Interviewer: The target is a RelE/ParE family toxin of a type II toxin-antitoxin system from Cyanophyceae.

Target sequence: MTGLIPFSIEESENFKRSFKKLRKVHGDAFVELIVEVLEDLIADQYPPNSRQEPLPGKIDLPEGWTFHKLELRFAKGASGQIRLMYLVNSEMFVITPVWIYSHEQFTKRPADADLKSVIREILDC

Starting minibinder: MTEEEKIRRDARFFARLFGESDFLEFARTFGYPRGGKRRRRRMYRIYLEEKARVRAERAARRAAR

Predicted structure:
Amino acid sequence: MTGLIPFSIEESENFKRSFKKLRKVHGDAFVELIVEVLEDLIADQYPPNSRQEPLPGKIDLPEGWTFHKLELRFAKGASGQIRLMYLVNSEMFVITPVWIYSHEQFTKRPADADLKSVIREILDC
Amino acid sequence: MTEEEKIRRDARFFARLFGESDFLEFARTFGYPRGGKRRRRRMYRIYLEEKARVRAERAARRAAR
Repeated sequence: MTGLIPFSIEESENFKRSFKKLRKVHGDAFVELIVEVLEDLIADQYPPNSRQEPLPGKIDLPEGWTFHKLELRFAKGASGQIRLMYLVNSEMFVITPVWIYSHEQFTKRPADADLKSVIREILDC
Repeated sequence: MTEEEKIRRDARFFARLFGESDFLEFARTFGYPRGGKRRRRRMYRIYLEEKARVRAERAARRAAR
């Protein structure tokens, strides 16, 4: 912690839109959870409830970037099974949230074509 | 945590992830009730302070690269 460059969080339009959809469903308690989750990701980019996520289709990330998915249990049922997809660059010390969703919205994850489009927009590749 | 501390934490989160959005959207995002003018002015001051702080942090990182 001390003496290290802290990780920064960069915004993405898709995360903003996806967050707002879940906020409308779940309200203030959801917002409080995600604030804590993102603060925790700044301290530990690879917590036990996260795993490196397969890339959509045949894309290559620019040097230093990896793609991850964090699993959260906000409430019972599919609507409470939350997933946060994010990108990490451990050389630039950057975290970029990509998509936050529930298993009510997507059984597994958003479609590969949409994920490809969003990732390319974020990384300008 | 005090109300001011919560507002500041929320404002920092918002500045990091919703940087182009305005104060009204900030208040809506975190479910702040419509209060009197005094409370709203205090919230707005904190919002502007944290927005400026995040912007300065990002500028410093760009300059260091």

Designer: Every structure and effect here comes from comparing computer predictions, and none is measured.

Interviewer: After Phe30Leu, does the binder bind the target more or less avidly?

Designer: Much less avidly, the prediction suggests. Phe30, in the binder's second helix, rests against target Val31. With leucine there is no reliable placement of the binder. Leucine is also hydrophobic, so the ring's size or shape may matter.

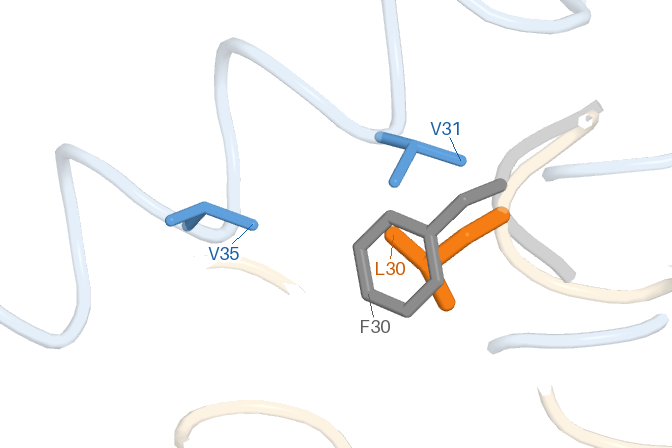
Phe30Leu overlaid on the parent's pose near target Val31 and Val35, with the old side chain gray, the new one orange and target residues blue. These views use one predicted model apiece and draw its polar contacts as dashes; the text follows the consensus of the predictions, so the two can differ.

Interviewer: Do Leu17Thr and Arg58Asn together improve or worsen binding?

Designer: They are predicted to worsen it. Leu17, in the first helix, nestles among target Ile9, Phe15, Leu38 and Pro97. Arg58, in the third, hydrogen-bonds to the backbone of target Ile9 and forms a salt bridge with Glu10. Threonine offers less nonpolar surface and asparagine has no charge, but the new pose is too uncertain to divide the blame.

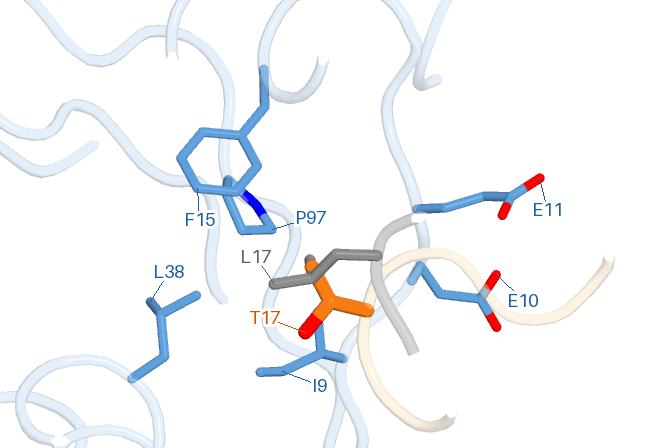
Leu17Thr beside target Ile9, Phe15, Leu38 and Pro97.

Interviewer: Is the interaction likely to be reinforced by Arg58Asn alone?

Designer: No, it is predicted to be undermined, so this mutation is harmful by itself. No dependable pose emerges, but short, neutral asparagine is probably a poor way to reach the target's Ile9 backbone and its acidic neighbours.

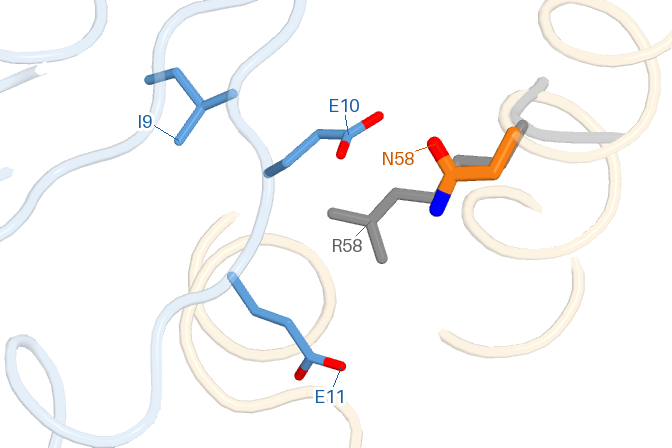
Arg58Asn near target Ile9, Glu10 and Glu11.

Interviewer: In what direction, if any, would Thr29Leu with Arg58Lys move binding?

Designer: Upward, by prediction, and this design becomes the parent. Thr29, in the second helix, only grazes target Phe19, Arg23 and Val31, whereas leucine packs against Phe19 and has a backbone hydrogen bond with Arg23. Lys58 keeps the bond to target Ile9 but gives up the salt bridge to Glu10. The added packing is a plausible cause, though the mutations arrive together.

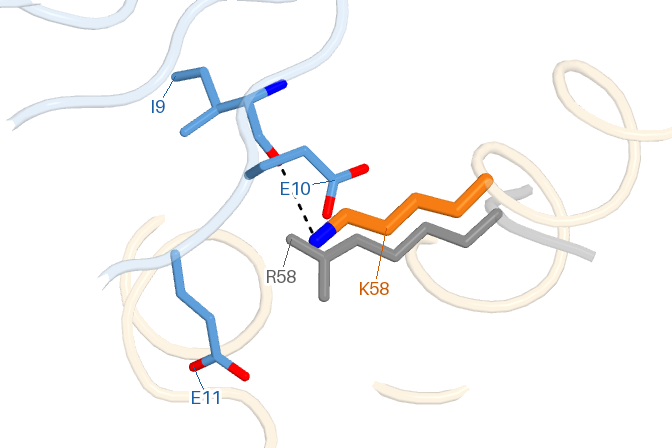
Arg58Lys near target Ile9, Glu10 and Glu11.

Interviewer: Does Phe13Arg weaken or strengthen binding?

Designer: It sharply weakens predicted binding in this parent. Phe13, in the first helix, covers target Phe19, Ile34, Val35 and Leu38. With arginine the binder finds no settled position, perhaps because nothing here makes up for the lost hydrophobic cover.

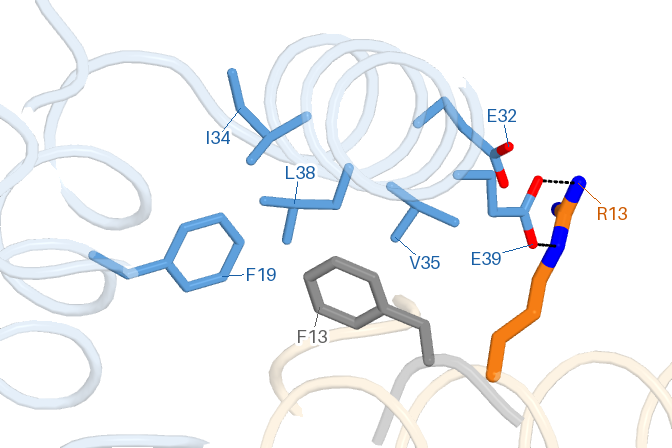
Phe13Arg near target Phe19, Glu32, Ile34, Val35, Leu38 and Glu39.

Interviewer: With Phe13Arg and Arg61His together, does the binder hold on more or less avidly?

Designer: Apparently neither. Predicted binding is about level, and the parent stays. Arg13 keeps only Val35 of the ring's target contacts and adds a salt bridge to Glu39. In the third helix, His61 retains arginine's hydrogen bond to the backbone of target Pro6 and its packing on Ser8, while adding both kinds of contact with Phe93. Elsewhere, binder Arg62 gains a salt bridge to target Glu10, and binder Lys6 loses one to Glu32. Since Phe13Arg alone does so poorly, histidine seems to compensate.

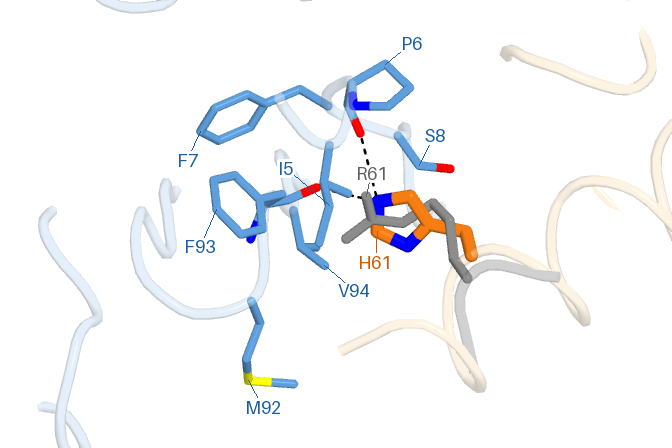
Arg61His near target Pro6, Ser8 and Phe93.

Interviewer: Can you tell me whether Arg28Ile improves or worsens binding?

Designer: It worsens it greatly in the prediction, leaving no trustworthy pose. Arg28, in the second helix, merely brushes target Arg23 in this parent, so the contacts don't explain the drop.

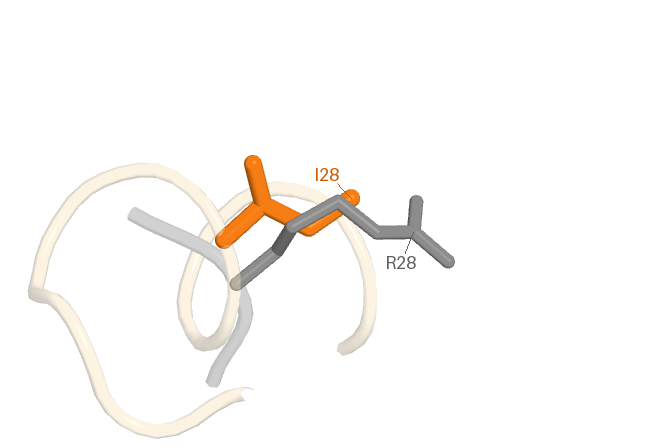
Arg28Ile, with no target residue close enough to be drawn.

Interviewer: Are Arg12Met and Phe18Met likely to reinforce the interaction?

Designer: No, they are expected to undermine it badly. Binder Arg12 forms a salt bridge with target Glu39, and Phe18, in the loop after the first helix, lies against target Lys16, Phe19 and Lys20. The methionines remove a charge and a flat ring. The resulting arrangement is uncertain, and either loss could be responsible.

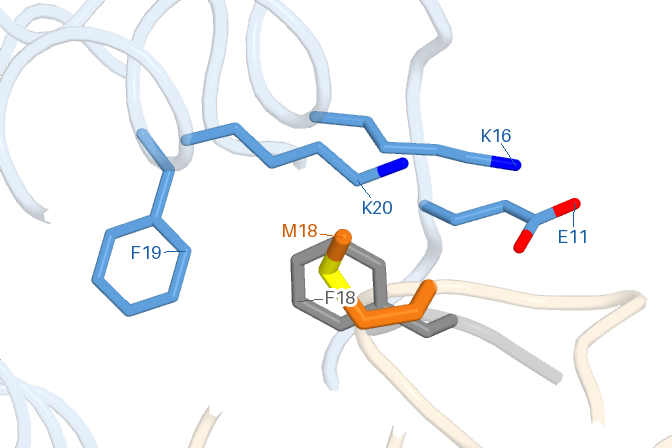
Phe18Met near target Lys16, Phe19 and Lys20.

Interviewer: Which way, if any, would Arg9Gln with Arg28His move binding?

Designer: Steeply downward, as modelled, with no clear docking position. Arg9, in the first helix, leans on target Val35 and Glu39 and pairs with the latter's charge, which neutral glutamine cannot do. But Arg28 has already proved sensitive despite its marginal contact, so I can't single out Arg9Gln.

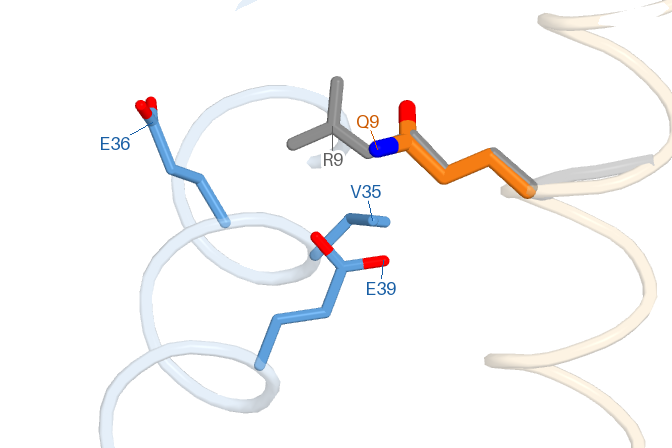
Arg9Gln overlaid on the parent's pose near target Val35, Glu36 and Glu39.

Interviewer: Do Arg9Tyr and Gly31Asn weaken or strengthen binding?

Designer: They weaken predicted binding a great deal. Tyrosine also removes the charge facing target Glu39. Binder Gly31 sits in a loop at the fringe of target Arg23 and Asp28, where a side chain might restrict the backbone. Without a credible pose, both explanations remain guesses.

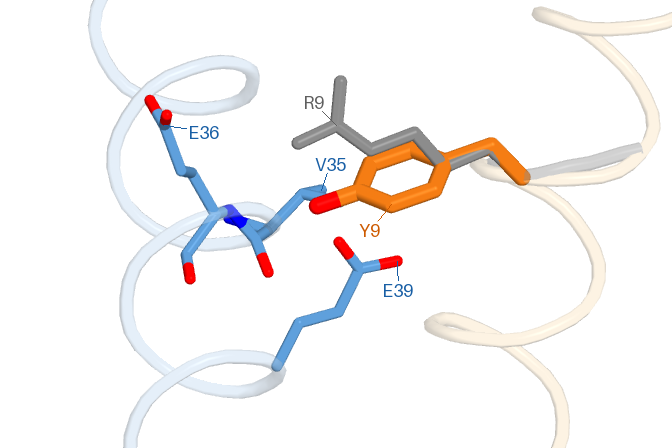
Arg9Tyr overlaid on the parent's pose near target Val35, Glu36 and Glu39.

Interviewer: After Phe13Leu, is binding more or less avid?

Designer: Far less avid, the prediction indicates, and the binder's placement becomes unreliable. Leucine may be too small to span target Phe19, Ile34, Val35 and Leu38 as the ring does, and it has no charge to offer Glu39 in exchange.

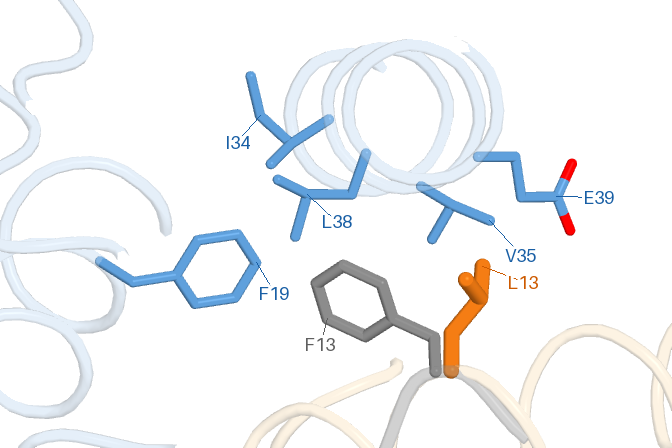
Phe13Leu overlaid on the parent's pose near target Phe19, Ile34, Val35 and Leu38.

Interviewer: Does Leu29Ser improve or worsen binding?

Designer: It is predicted to worsen it severely. Leu29 sits against target Phe19, with a backbone hydrogen bond to Arg23. The serine design has no well-defined pose, but such a small polar side chain presumably leaves that ring uncovered.

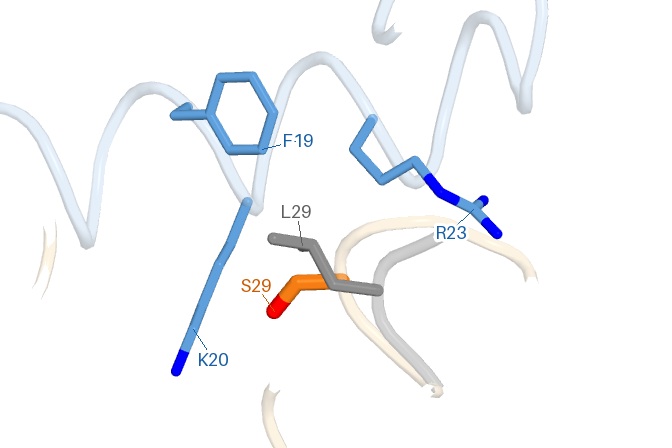
Leu29Ser near target Phe19, Lys20 and Arg23.

Interviewer: Is Glu25Trp likely to reinforce the interaction?

Designer: No, the prediction has it heavily undermined. Glu25, in the second helix, forms a salt bridge with target Lys20. Tryptophan trades that complementary charge for bulk, which may be why no convincing complex appears.

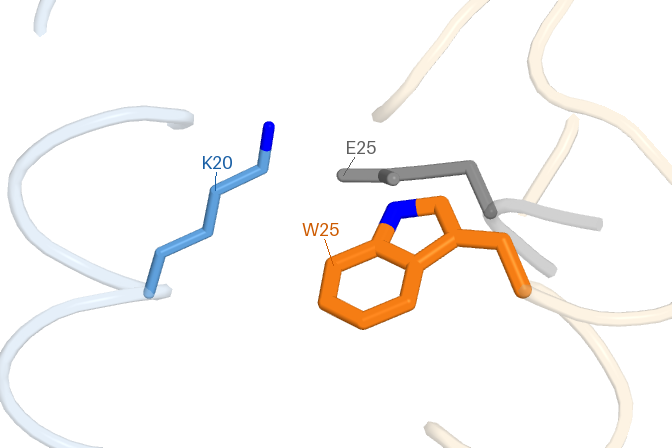
Glu25Trp near target Lys20.

Interviewer: In what direction would Leu29Gln move binding, if at all?

Designer: Far downward in the computed comparison, again with the pose in doubt. Glutamine is much closer to leucine in size than serine is, so the site beside target Phe19 seems to need nonpolar character as well as reach.

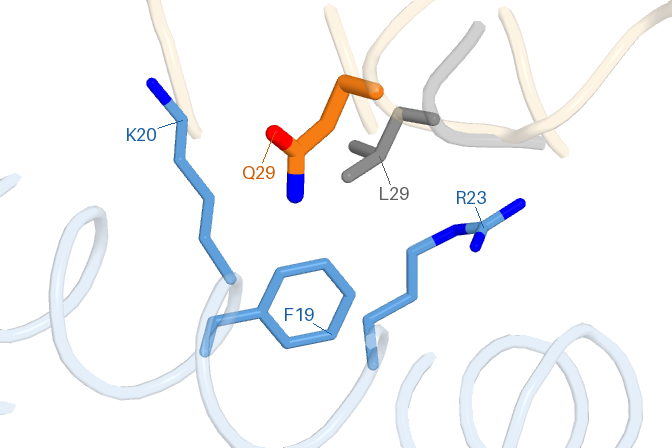
Leu29Gln near target Phe19, Lys20 and Arg23.

Interviewer: Do Leu17Phe and Arg61His weaken or strengthen binding?

Designer: They strengthen predicted binding, and both pass into the new parent. Phe17 keeps leucine's contacts with target Ile9, Phe15, Leu38 and Pro97 and extends to Ile42. His61 again adds packing and a backbone hydrogen bond at target Phe93, while binder Phe13 loses touch with target Ile34. Both rings seem to suit their hydrophobic neighbours, but I can't separate their contributions.

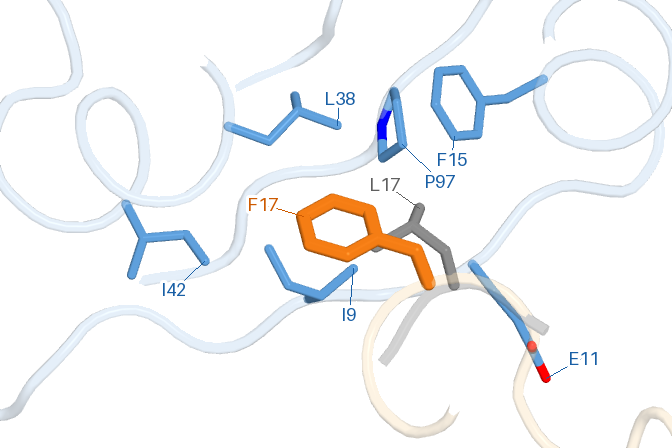
Leu17Phe among target Ile9, Phe15, Leu38, Ile42 and Pro97.

Interviewer: After Leu29Ser in this parent, does the binder bind more or less avidly?

Designer: Much less avidly, by prediction, and this time there is a pose to read. Serine keeps the backbone hydrogen bond with target Arg23 but loses the packing on Phe19. Binder Phe18 also slips off target Lys20. New salt bridges, from binder Arg16 to target Glu39 and binder Lys58 to target Glu11, apparently don't repay those losses.

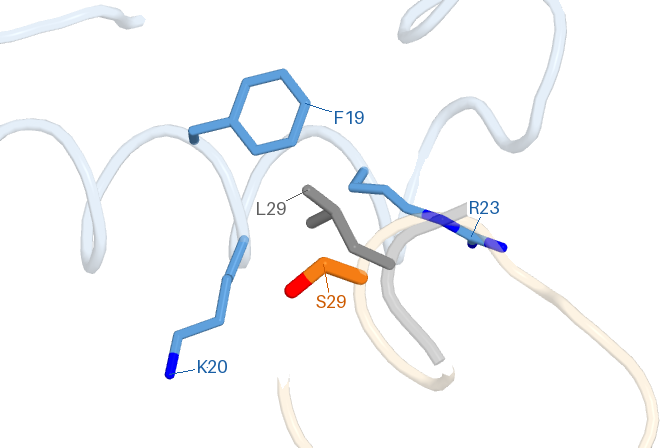
Leu29Ser beside target Phe19, Lys20 and Arg23.

Interviewer: Can you tell me whether Phe13Arg improves or worsens binding with Phe17 and His61 present?

Designer: It improves predicted binding greatly, and this design becomes the parent. Here Phe13 touches only target Val35 and Leu38. Arginine keeps Val35 and forms salt bridges with Glu32 and Glu39, while binder Lys6 loses its own to Glu32. Binder Phe17 shifts from target Phe15 and Pro97 toward Val35 and Glu39, and binder Phe18 picks up Phe15.

So the same mutation is very harmful with Leu17 and Arg61, roughly neutral when paired with His61, and very helpful once Phe17 is there too. I infer that the larger ring takes over hydrophobic duties, freeing position 13 to engage the acids.

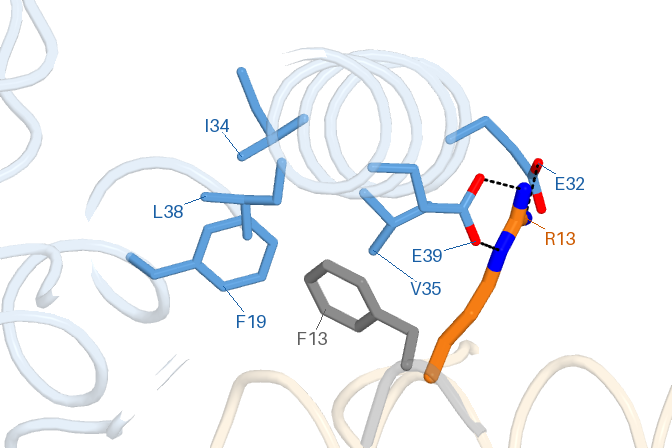
Phe13Arg near target Glu32, Val35, Leu38 and Glu39.

Interviewer: Is the interaction likely to be reinforced by Arg16Lys with Leu29Ser?

Designer: No, it is predicted to be undermined, so the parent stands. Binder position 16 only skims target Ile9 and Glu11 with either residue, and lysine loses faint contact with Glu39 and Ile42. Ser29 gives up leucine's packing on target Phe19 and Arg23, along with the backbone hydrogen bond. Binder Glu25 trades salt bridges with target Lys16 and Lys20 for one with Arg23. Serine's earlier results make it the likelier cause, though it isn't isolated here.

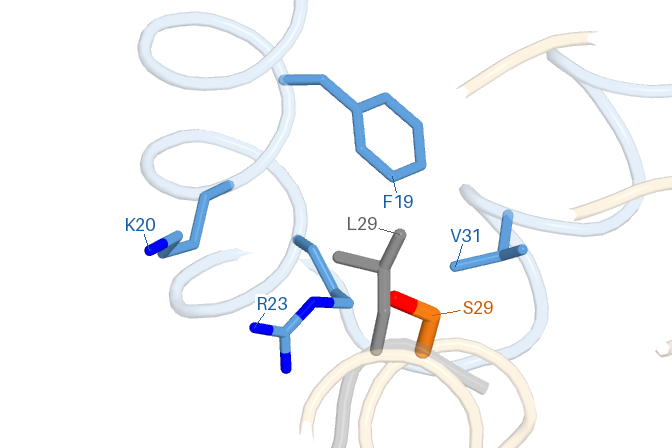
Leu29Ser near target Phe19, Lys20, Arg23 and Val31.

Interviewer: Which design comes out best overall?

Designer: The one carrying Phe13Arg, Leu17Phe, Thr29Leu, Arg58Lys and Arg61His. Its interface is modelled with confidence, and it is predicted to bind far better than the starting design.

Final sequence: MTEEEKIRRDARRFARFFGESDFLEFARLFGYPRGGKRRRRRMYRIYLEEKARVRAEKAAHRAAR

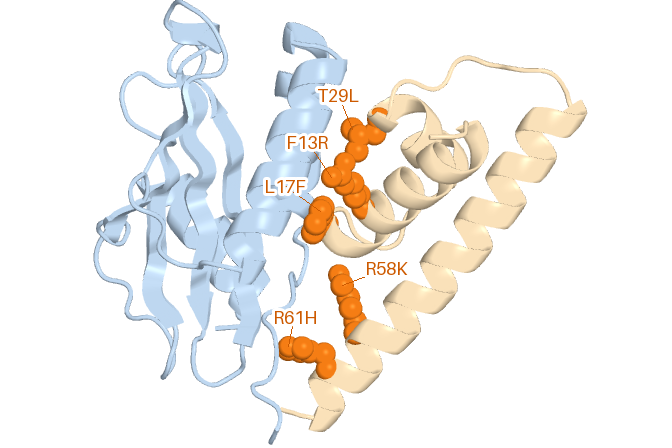
The final complex, with the target pale blue, the binder pale orange and the side chains that differ from the start as orange spheres.

Interviewer: What does this target want from a binder?

Designer: The predictions favor large hydrophobic side chains at the centre. Binder Phe17 covers target Ile9, Val35, Leu38 and Ile42, Phe18 covers Phe15 and Phe19, Leu29 meets Phe19, and Phe30 meets Val31 and Val35.

Around that centre they favor complementary charges: binder Arg9 and Arg13 facing the acidic patch of target Glu32 and Glu39, and binder Glu25 facing target Lys16 and Lys20. On the third helix, they favor a long basic residue at 58, reaching the target's Ile9 backbone and nearby glutamates, and histidine at 61 against target Pro6, Ser8 and Phe93.

They argue against polar residues at binder position 29, leucine at 13 or 30, tryptophan at 25, asparagine at 58 and, for unexplained reasons, isoleucine at 28. Arginine at 13 comes out ahead only with Phe17 and His61 in place, so the predictions favor securing that packing before trading a ring for a charge.